A glutamate on one helix of acylphosphatase points into the backbone of a nanobody loop, which curls around it. It marks a site that runs from that helix, across a shallow hydrophobic groove, to the edge of the neighboring sheet. All structures here are modeled, and the effects on binding are computed estimates that no experiment has tested.

Target sequence: MAQKTIRAVVSGRVQGVCFRAYTREAALRYGVKGWVRNLPDGSVEALVSGDADRVERMIAWLHQGPPSSRVSRVTLEEIEPPDEQFTAFEIRYW

Starting nanobody: AVQLQASGGGFVQPGGSLRLSCAASGFTVSDYIMGWFRQAPGKEREFVSAIFWGGGITYYADSVKGRFTISRDNSKNTVYLQMNSLRAEDTATYYCARRNPRSYGSLDSESIYDVWGQGTQVTVSS

That glutamate is target E56, and it hydrogen-bonds to the backbone of binder G54, G56 and I57 in CDR2. Binder F52, W53 and Y59 lie along the same helix, while CDR3 follows the target strand from R73 toward E80. Each mutant is made from the template, meaning the best design so far, and is compared with it.

Y59K+G105N is expected to be a much weaker binder. In the template, binder Y59 rests against target H63 and hydrogen-bonds to it, and binder G105 pairs its backbone with that of target L76. The mutant cannot be placed reliably on the target. Lysine may replace the ring poorly, or asparagine may crowd the strand, but the two effects cannot be separated.

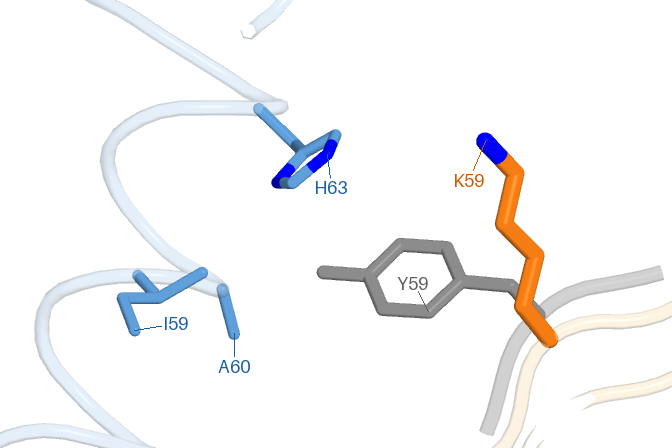
Y59K beside target I59, A60 and H63, with the old side chain in gray, the new one in orange and target residues in blue. Throughout, dashed lines are the polar contacts of just the one model drawn; the text follows the consensus of the predictions, so the two can differ.

W53Y is predicted to be strongly deleterious. Binder W53 fills the groove lined by target K4, I6, A52, E56 and I59, and hydrogen-bonds to the backbone of A52. With tyrosine there is no trustworthy model of the complex. An aromatic ring alone seems insufficient, perhaps because the groove needs the breadth of the indole.

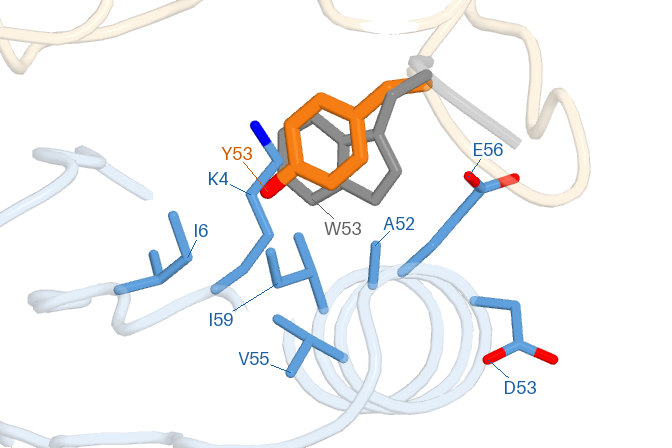
W53Y laid onto the template's pose, among target K4, I6, A52, E56 and I59.

R102I+Y104V is predicted to be neutral, and the template stays. Binder R102 gives up its salt bridge to target E80, and the isoleucine only grazes target E77 and E78. Binder Y104 covers target V9, T75 and E77, whereas valine reaches just E77. The lost contacts appear to contribute little, unless the changes offset each other.

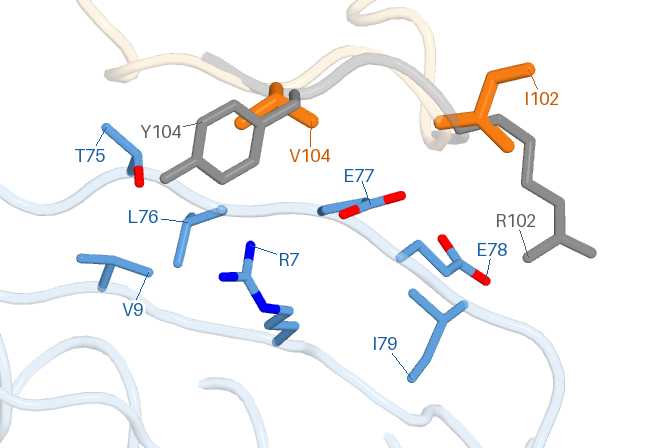
R102I+Y104V beside target V9, T75, E77 and E78.

W53K is computed to be highly unfavorable. The indole's packing between the target helix and sheet is removed, and no dependable pose emerges. A thin, charged side chain is probably a poor cover for target I6 and I59, especially with target K4 nearby.

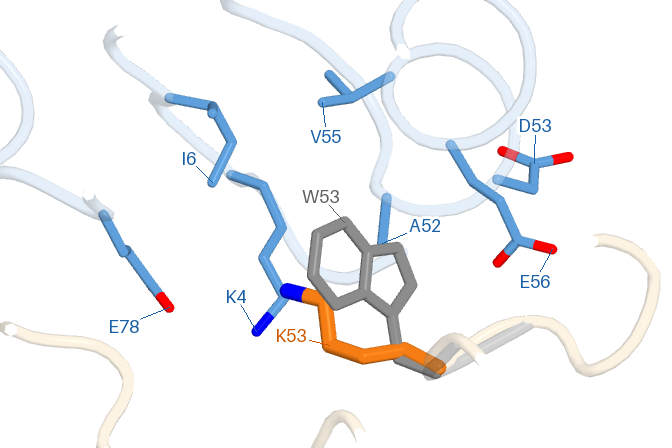
W53K laid onto the template's pose, near target K4, I6, A52 and E56.

F52R+W53K is expected to bind far more weakly. Binder F52 ordinarily leans on target E56 and I59 next to the tryptophan, and with both rings replaced the placement becomes uncertain. Positive charge near target E56 evidently brings no rescue. W53K already does severe damage alone, so this says little about F52R.

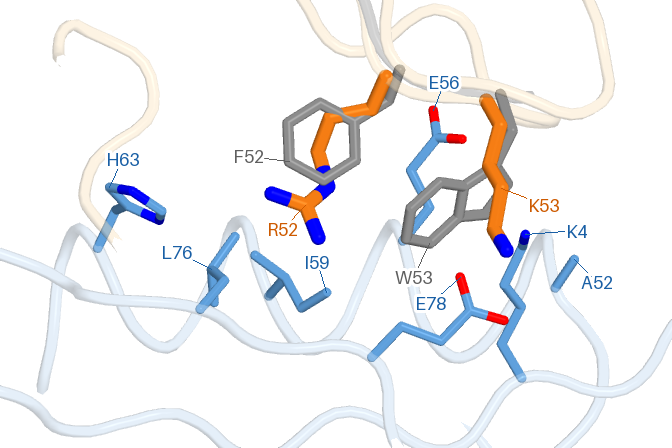
F52R+W53K laid onto the template's pose, near target K4, E56, I59 and L76.

I57V is expected to be a much stronger binder and becomes the template. Valine keeps the backbone hydrogen bond to target E56 and the packing on target E56 and A60, and adds contact with target R57. Binder W53 also shifts, reaching target V55 and trading its bond to target A52 for one from its own backbone to E56. Trimming a methyl group plausibly lets the whole loop sit more snugly on the helix.

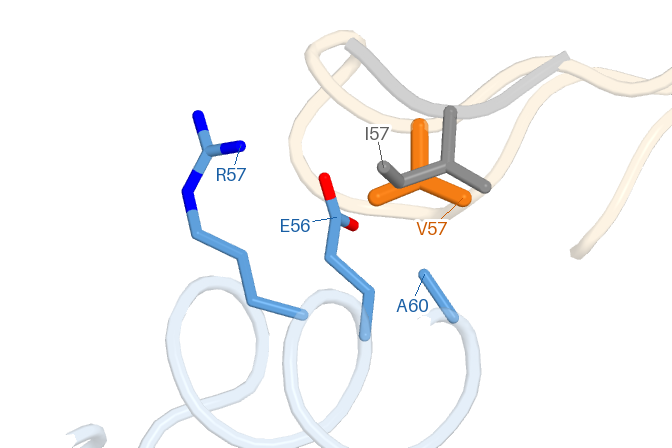
I57V against target E56, R57 and A60.

For W53R+V57A, the prediction is strongly deleterious. The changes take the indole out of the groove and shorten the side chain lying on target E56, R57 and A60, leaving no credible docked arrangement. This agrees with the other replacements of binder W53, although the share due to alanine is unknown.

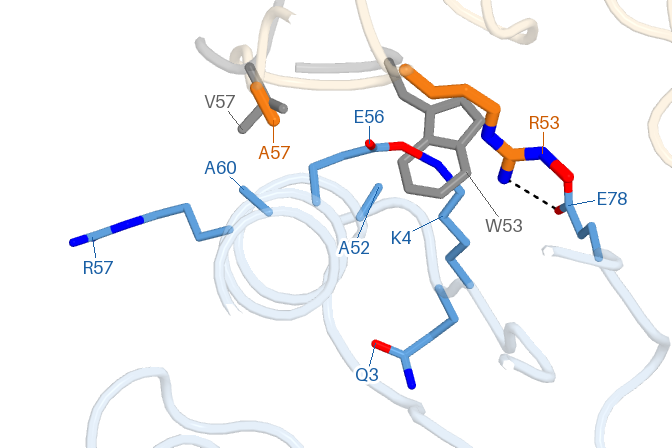
W53R+V57A with target K4, A52, E56, R57 and A60.

G55A is computed to be very unfavorable. Binder G55 only brushes target E56, and alanine actually gains a backbone hydrogen bond to it. However, binder W53 loses its contact with target V55 and its backbone bond to E56, returning to its bond with target A52. The template's backbone bond from binder D31 to target K4 also disappears. The turn may need glycine's flexibility to seat its neighbors.

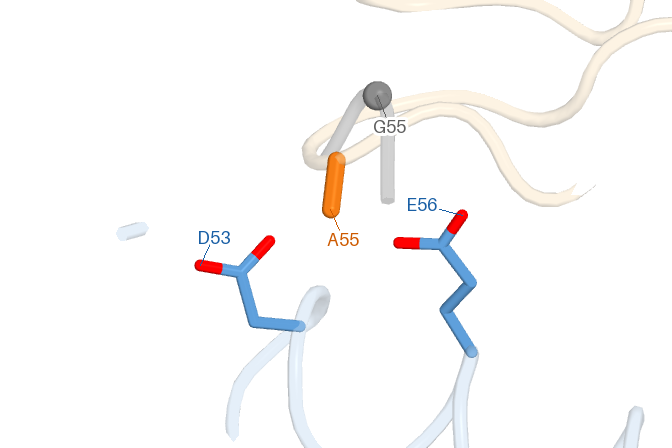
G55A beside target D53 and E56.

G56E is expected to be a weaker binder. The new glutamate keeps the backbone bond to target E56 and adds a salt bridge to target R57. Yet binder W53 reverts just as it does with G55A, and binder D31 releases target K4. The added charge pair apparently cannot pay for disturbing the loop.

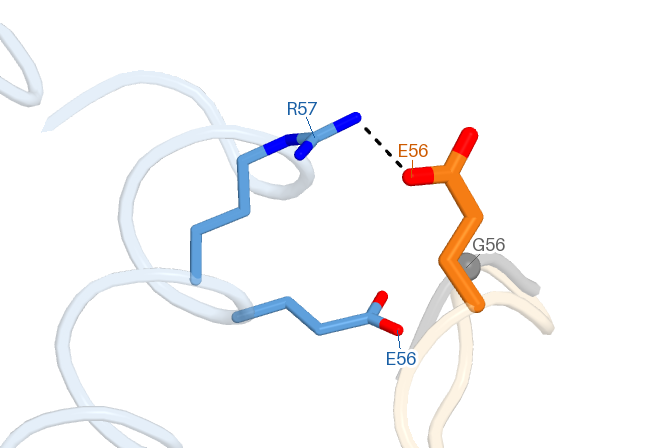
Binder change G56E next to target E56 and R57.

P101Y+S106Q is predicted to be severely deleterious. Tyrosine preserves the proline's backbone pairing and packing with target E78, while glutamine still touches target R73 but lacks the serine's hydrogen bond. So small a difference in contacts hardly explains the size of the effect. Loss of proline's rigidity may contribute, but neither change is tested alone.

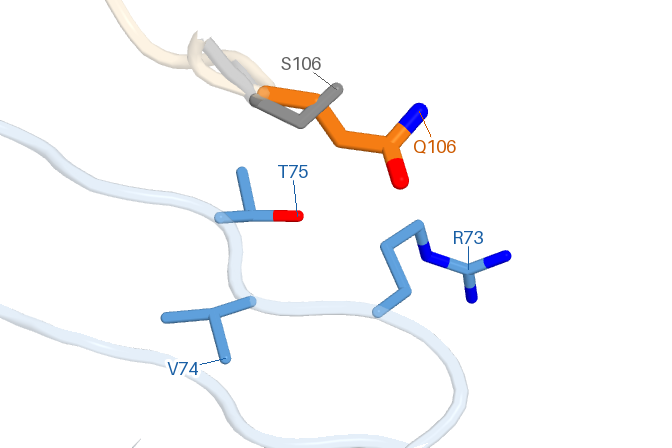
S106Q beside target R73, V74 and T75.

G56R is computed to be unfavorable. The backbone bond to target E56 survives, but the arginine sits close to the like charge of target R57, and binder W53 and D31 suffer the same losses as with G56E. Since opposite charges give similar outcomes, the likelier problem is having a bulky residue in place of glycine at binder position 56.

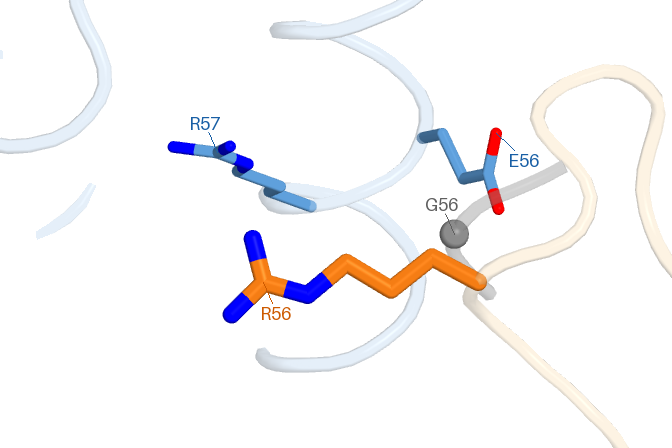
G56R next to target E56 and R57.

F52L+Y104T is predicted to be beneficial, and both changes enter the template. Leucine covers target E56 and I59 as phenylalanine does, so that contact needs no ring. Binder Y104, which lies on target V9 and T75 in the outgoing template, gives way to a threonine that touches target E77 and hydrogen-bonds to it. A small hydroxyl suits an exposed carboxylate, though the gain could come from either change.

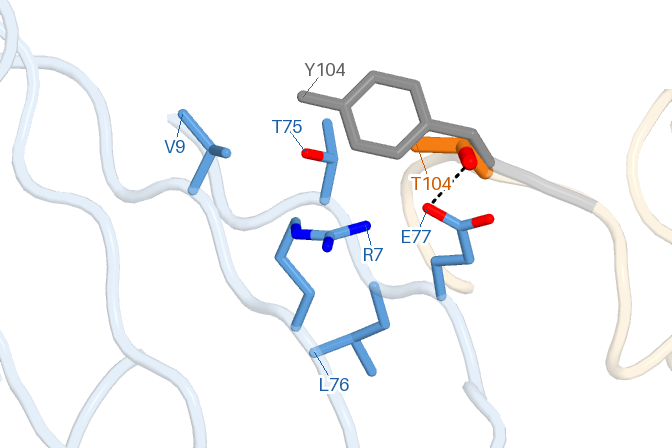
Y104T among target V9, T75 and E77.

With L52G+T104V, a much weaker binder is expected. Glycine abandons target I59 and scarcely reaches target E56, and valine stays on target E77 without the hydrogen bond. Binder W53 loses its contact with I59 and its backbone bond to E56, and binder D31 lets go of target K4. A salt bridge gained between binder D108 and target R73 does not compensate. Valine at 104 is tolerated in R102I+Y104V, which casts suspicion on the gap at binder position 52 without isolating it.

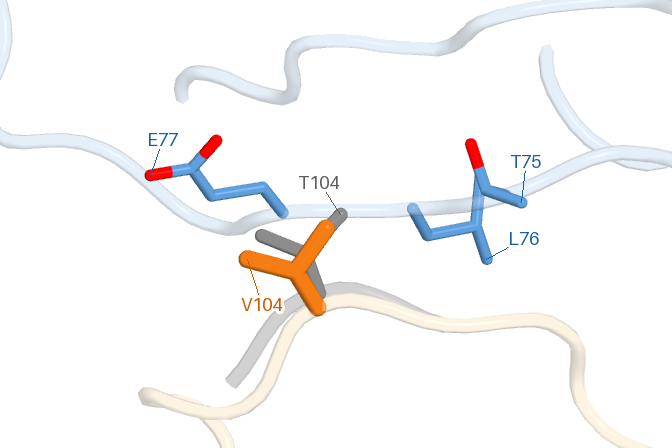
T104V beside target T75, L76 and E77.

G55Y is predicted to be highly deleterious. Where glycine makes only glancing contact with target E56, a large ring now has to fit, and the complex can no longer be modeled with confidence. Together with G55A, this suggests that the turn tolerates side chains poorly whatever their size.

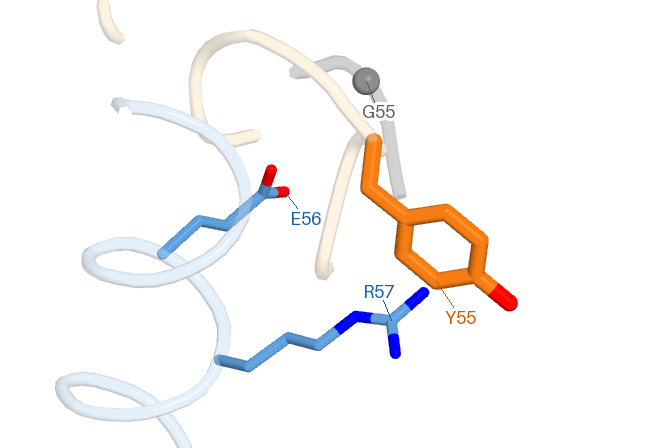
G55Y near target E56 and R57.

T104R is computed to make no appreciable difference, so threonine stays. Arginine still lies against target E77 and replaces the hydrogen bond with a salt bridge, but it also approaches target R7. Attraction and repulsion may roughly cancel, or this position may simply be permissive.

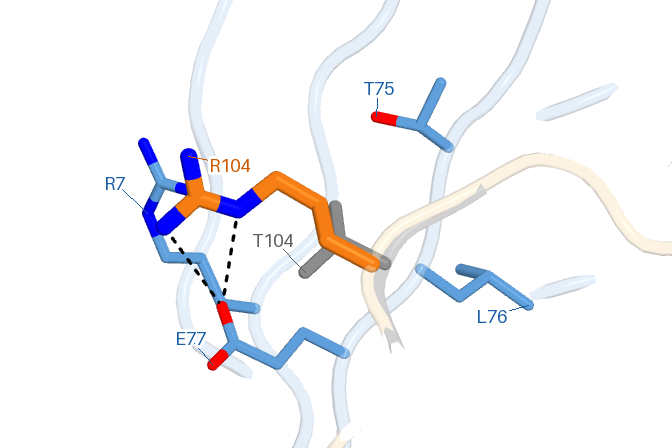
T104R with target R7, T75 and E77.

Y59F is expected to be a stronger binder and is carried forward as the template. Removing the hydroxyl costs the hydrogen bond to target H63, but the ring remains against that histidine and now also meets target I59. Nonpolar coverage of this part of the helix seems to be worth more than the polar bond.

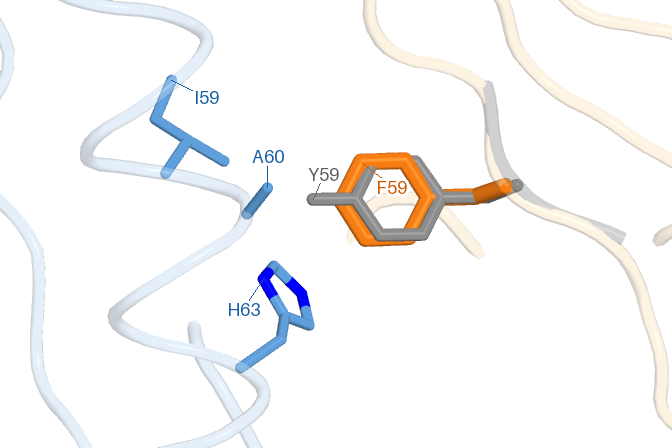
Y59F against target I59, A60 and H63.

V57Y+G105D is computed to be strongly unfavorable. Tyrosine retains the valine's contacts with target E56, R57 and A60, and aspartate keeps the backbone pairing with target L76 while adding a salt bridge to target R73. The visible loss is the backbone bond from binder W53 to target E56. Bulk at binder position 57 may undo the close seating seen with valine, or position 105 may need glycine, and the pair leaves both possibilities open.

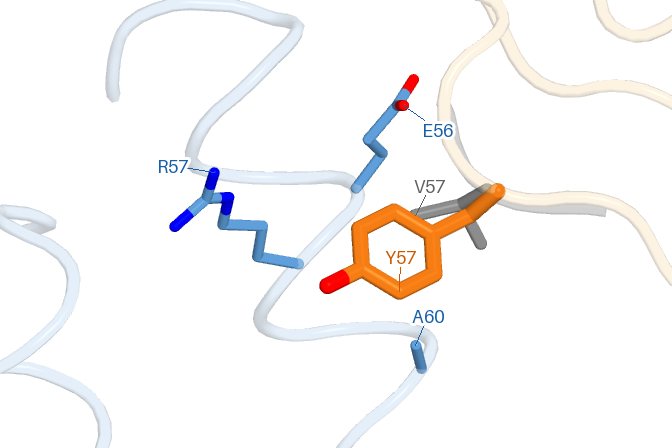
V57Y against target E56, R57 and A60.

L107S is predicted to be deleterious. Binder L107 rests on target L76, which serine hardly reaches, and binder F59 also loses touch with target I59. The leucine probably helps maintain a continuous hydrophobic patch between the target's strand and helix.

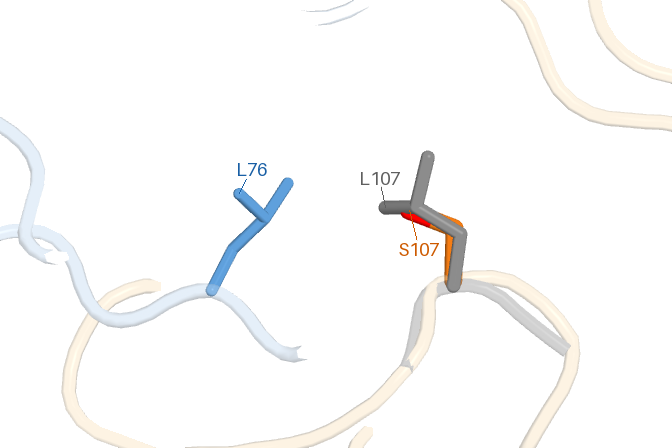
L107S beside target L76.

The best design overall carries F52L+I57V+Y59F+Y104T. It is expected to be a much stronger binder than the starting nanobody, and its interface is modeled with confidence.

Final nanobody: AVQLQASGGGFVQPGGSLRLSCAASGFTVSDYIMGWFRQAPGKEREFVSAILWGGGVTFYADSVKGRFTISRDNSKNTVYLQMNSLRAEDTATYYCARRNPRSTGSLDSESIYDVWGQGTQVTVSS

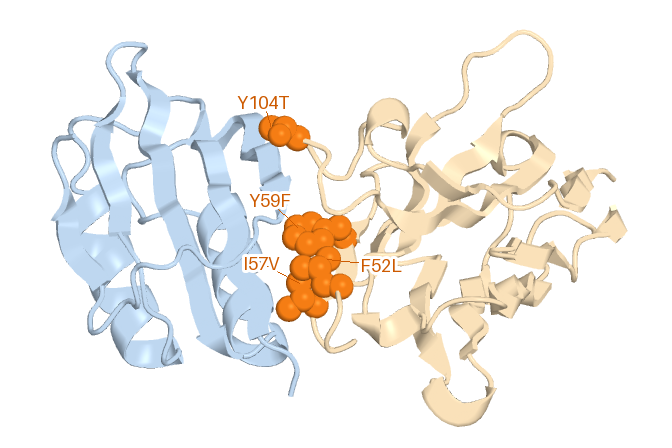
The whole final complex, with the target in pale blue, the binder in pale orange and the side chains that differ from the start as orange spheres.

The predictions favor a binder whose CDR2 backbone closes around target E56 while W53 fills the adjacent groove. They favor glycine at binder positions 55 and 56 and well-fitted nonpolar side chains around that turn: leucine or phenylalanine at 52, valine over isoleucine at 57, and phenylalanine over tyrosine at 59. Leucine at binder position 107 extends this surface onto target L76.

Along the strand, the favored design pairs the backbones of binder P101 and G105 with target E78 and L76. Binder S106 hydrogen-bonds to target R73, and binder R99 engages target L76 and E78. The individual needs of these positions are less certain, since R99 is never changed and the others change only in pairs. Binder position 104 is more accommodating, with threonine and arginine serving about equally beside target E77.

The predictions argue against replacing binder W53, adding side chains to the glycine turn, or stripping hydrophobic bulk from the residues that cover target I59 and L76. None of the mutants that add a salt bridge improves on its template, so close fit around the helix looks like a better guide here than added charge pairing.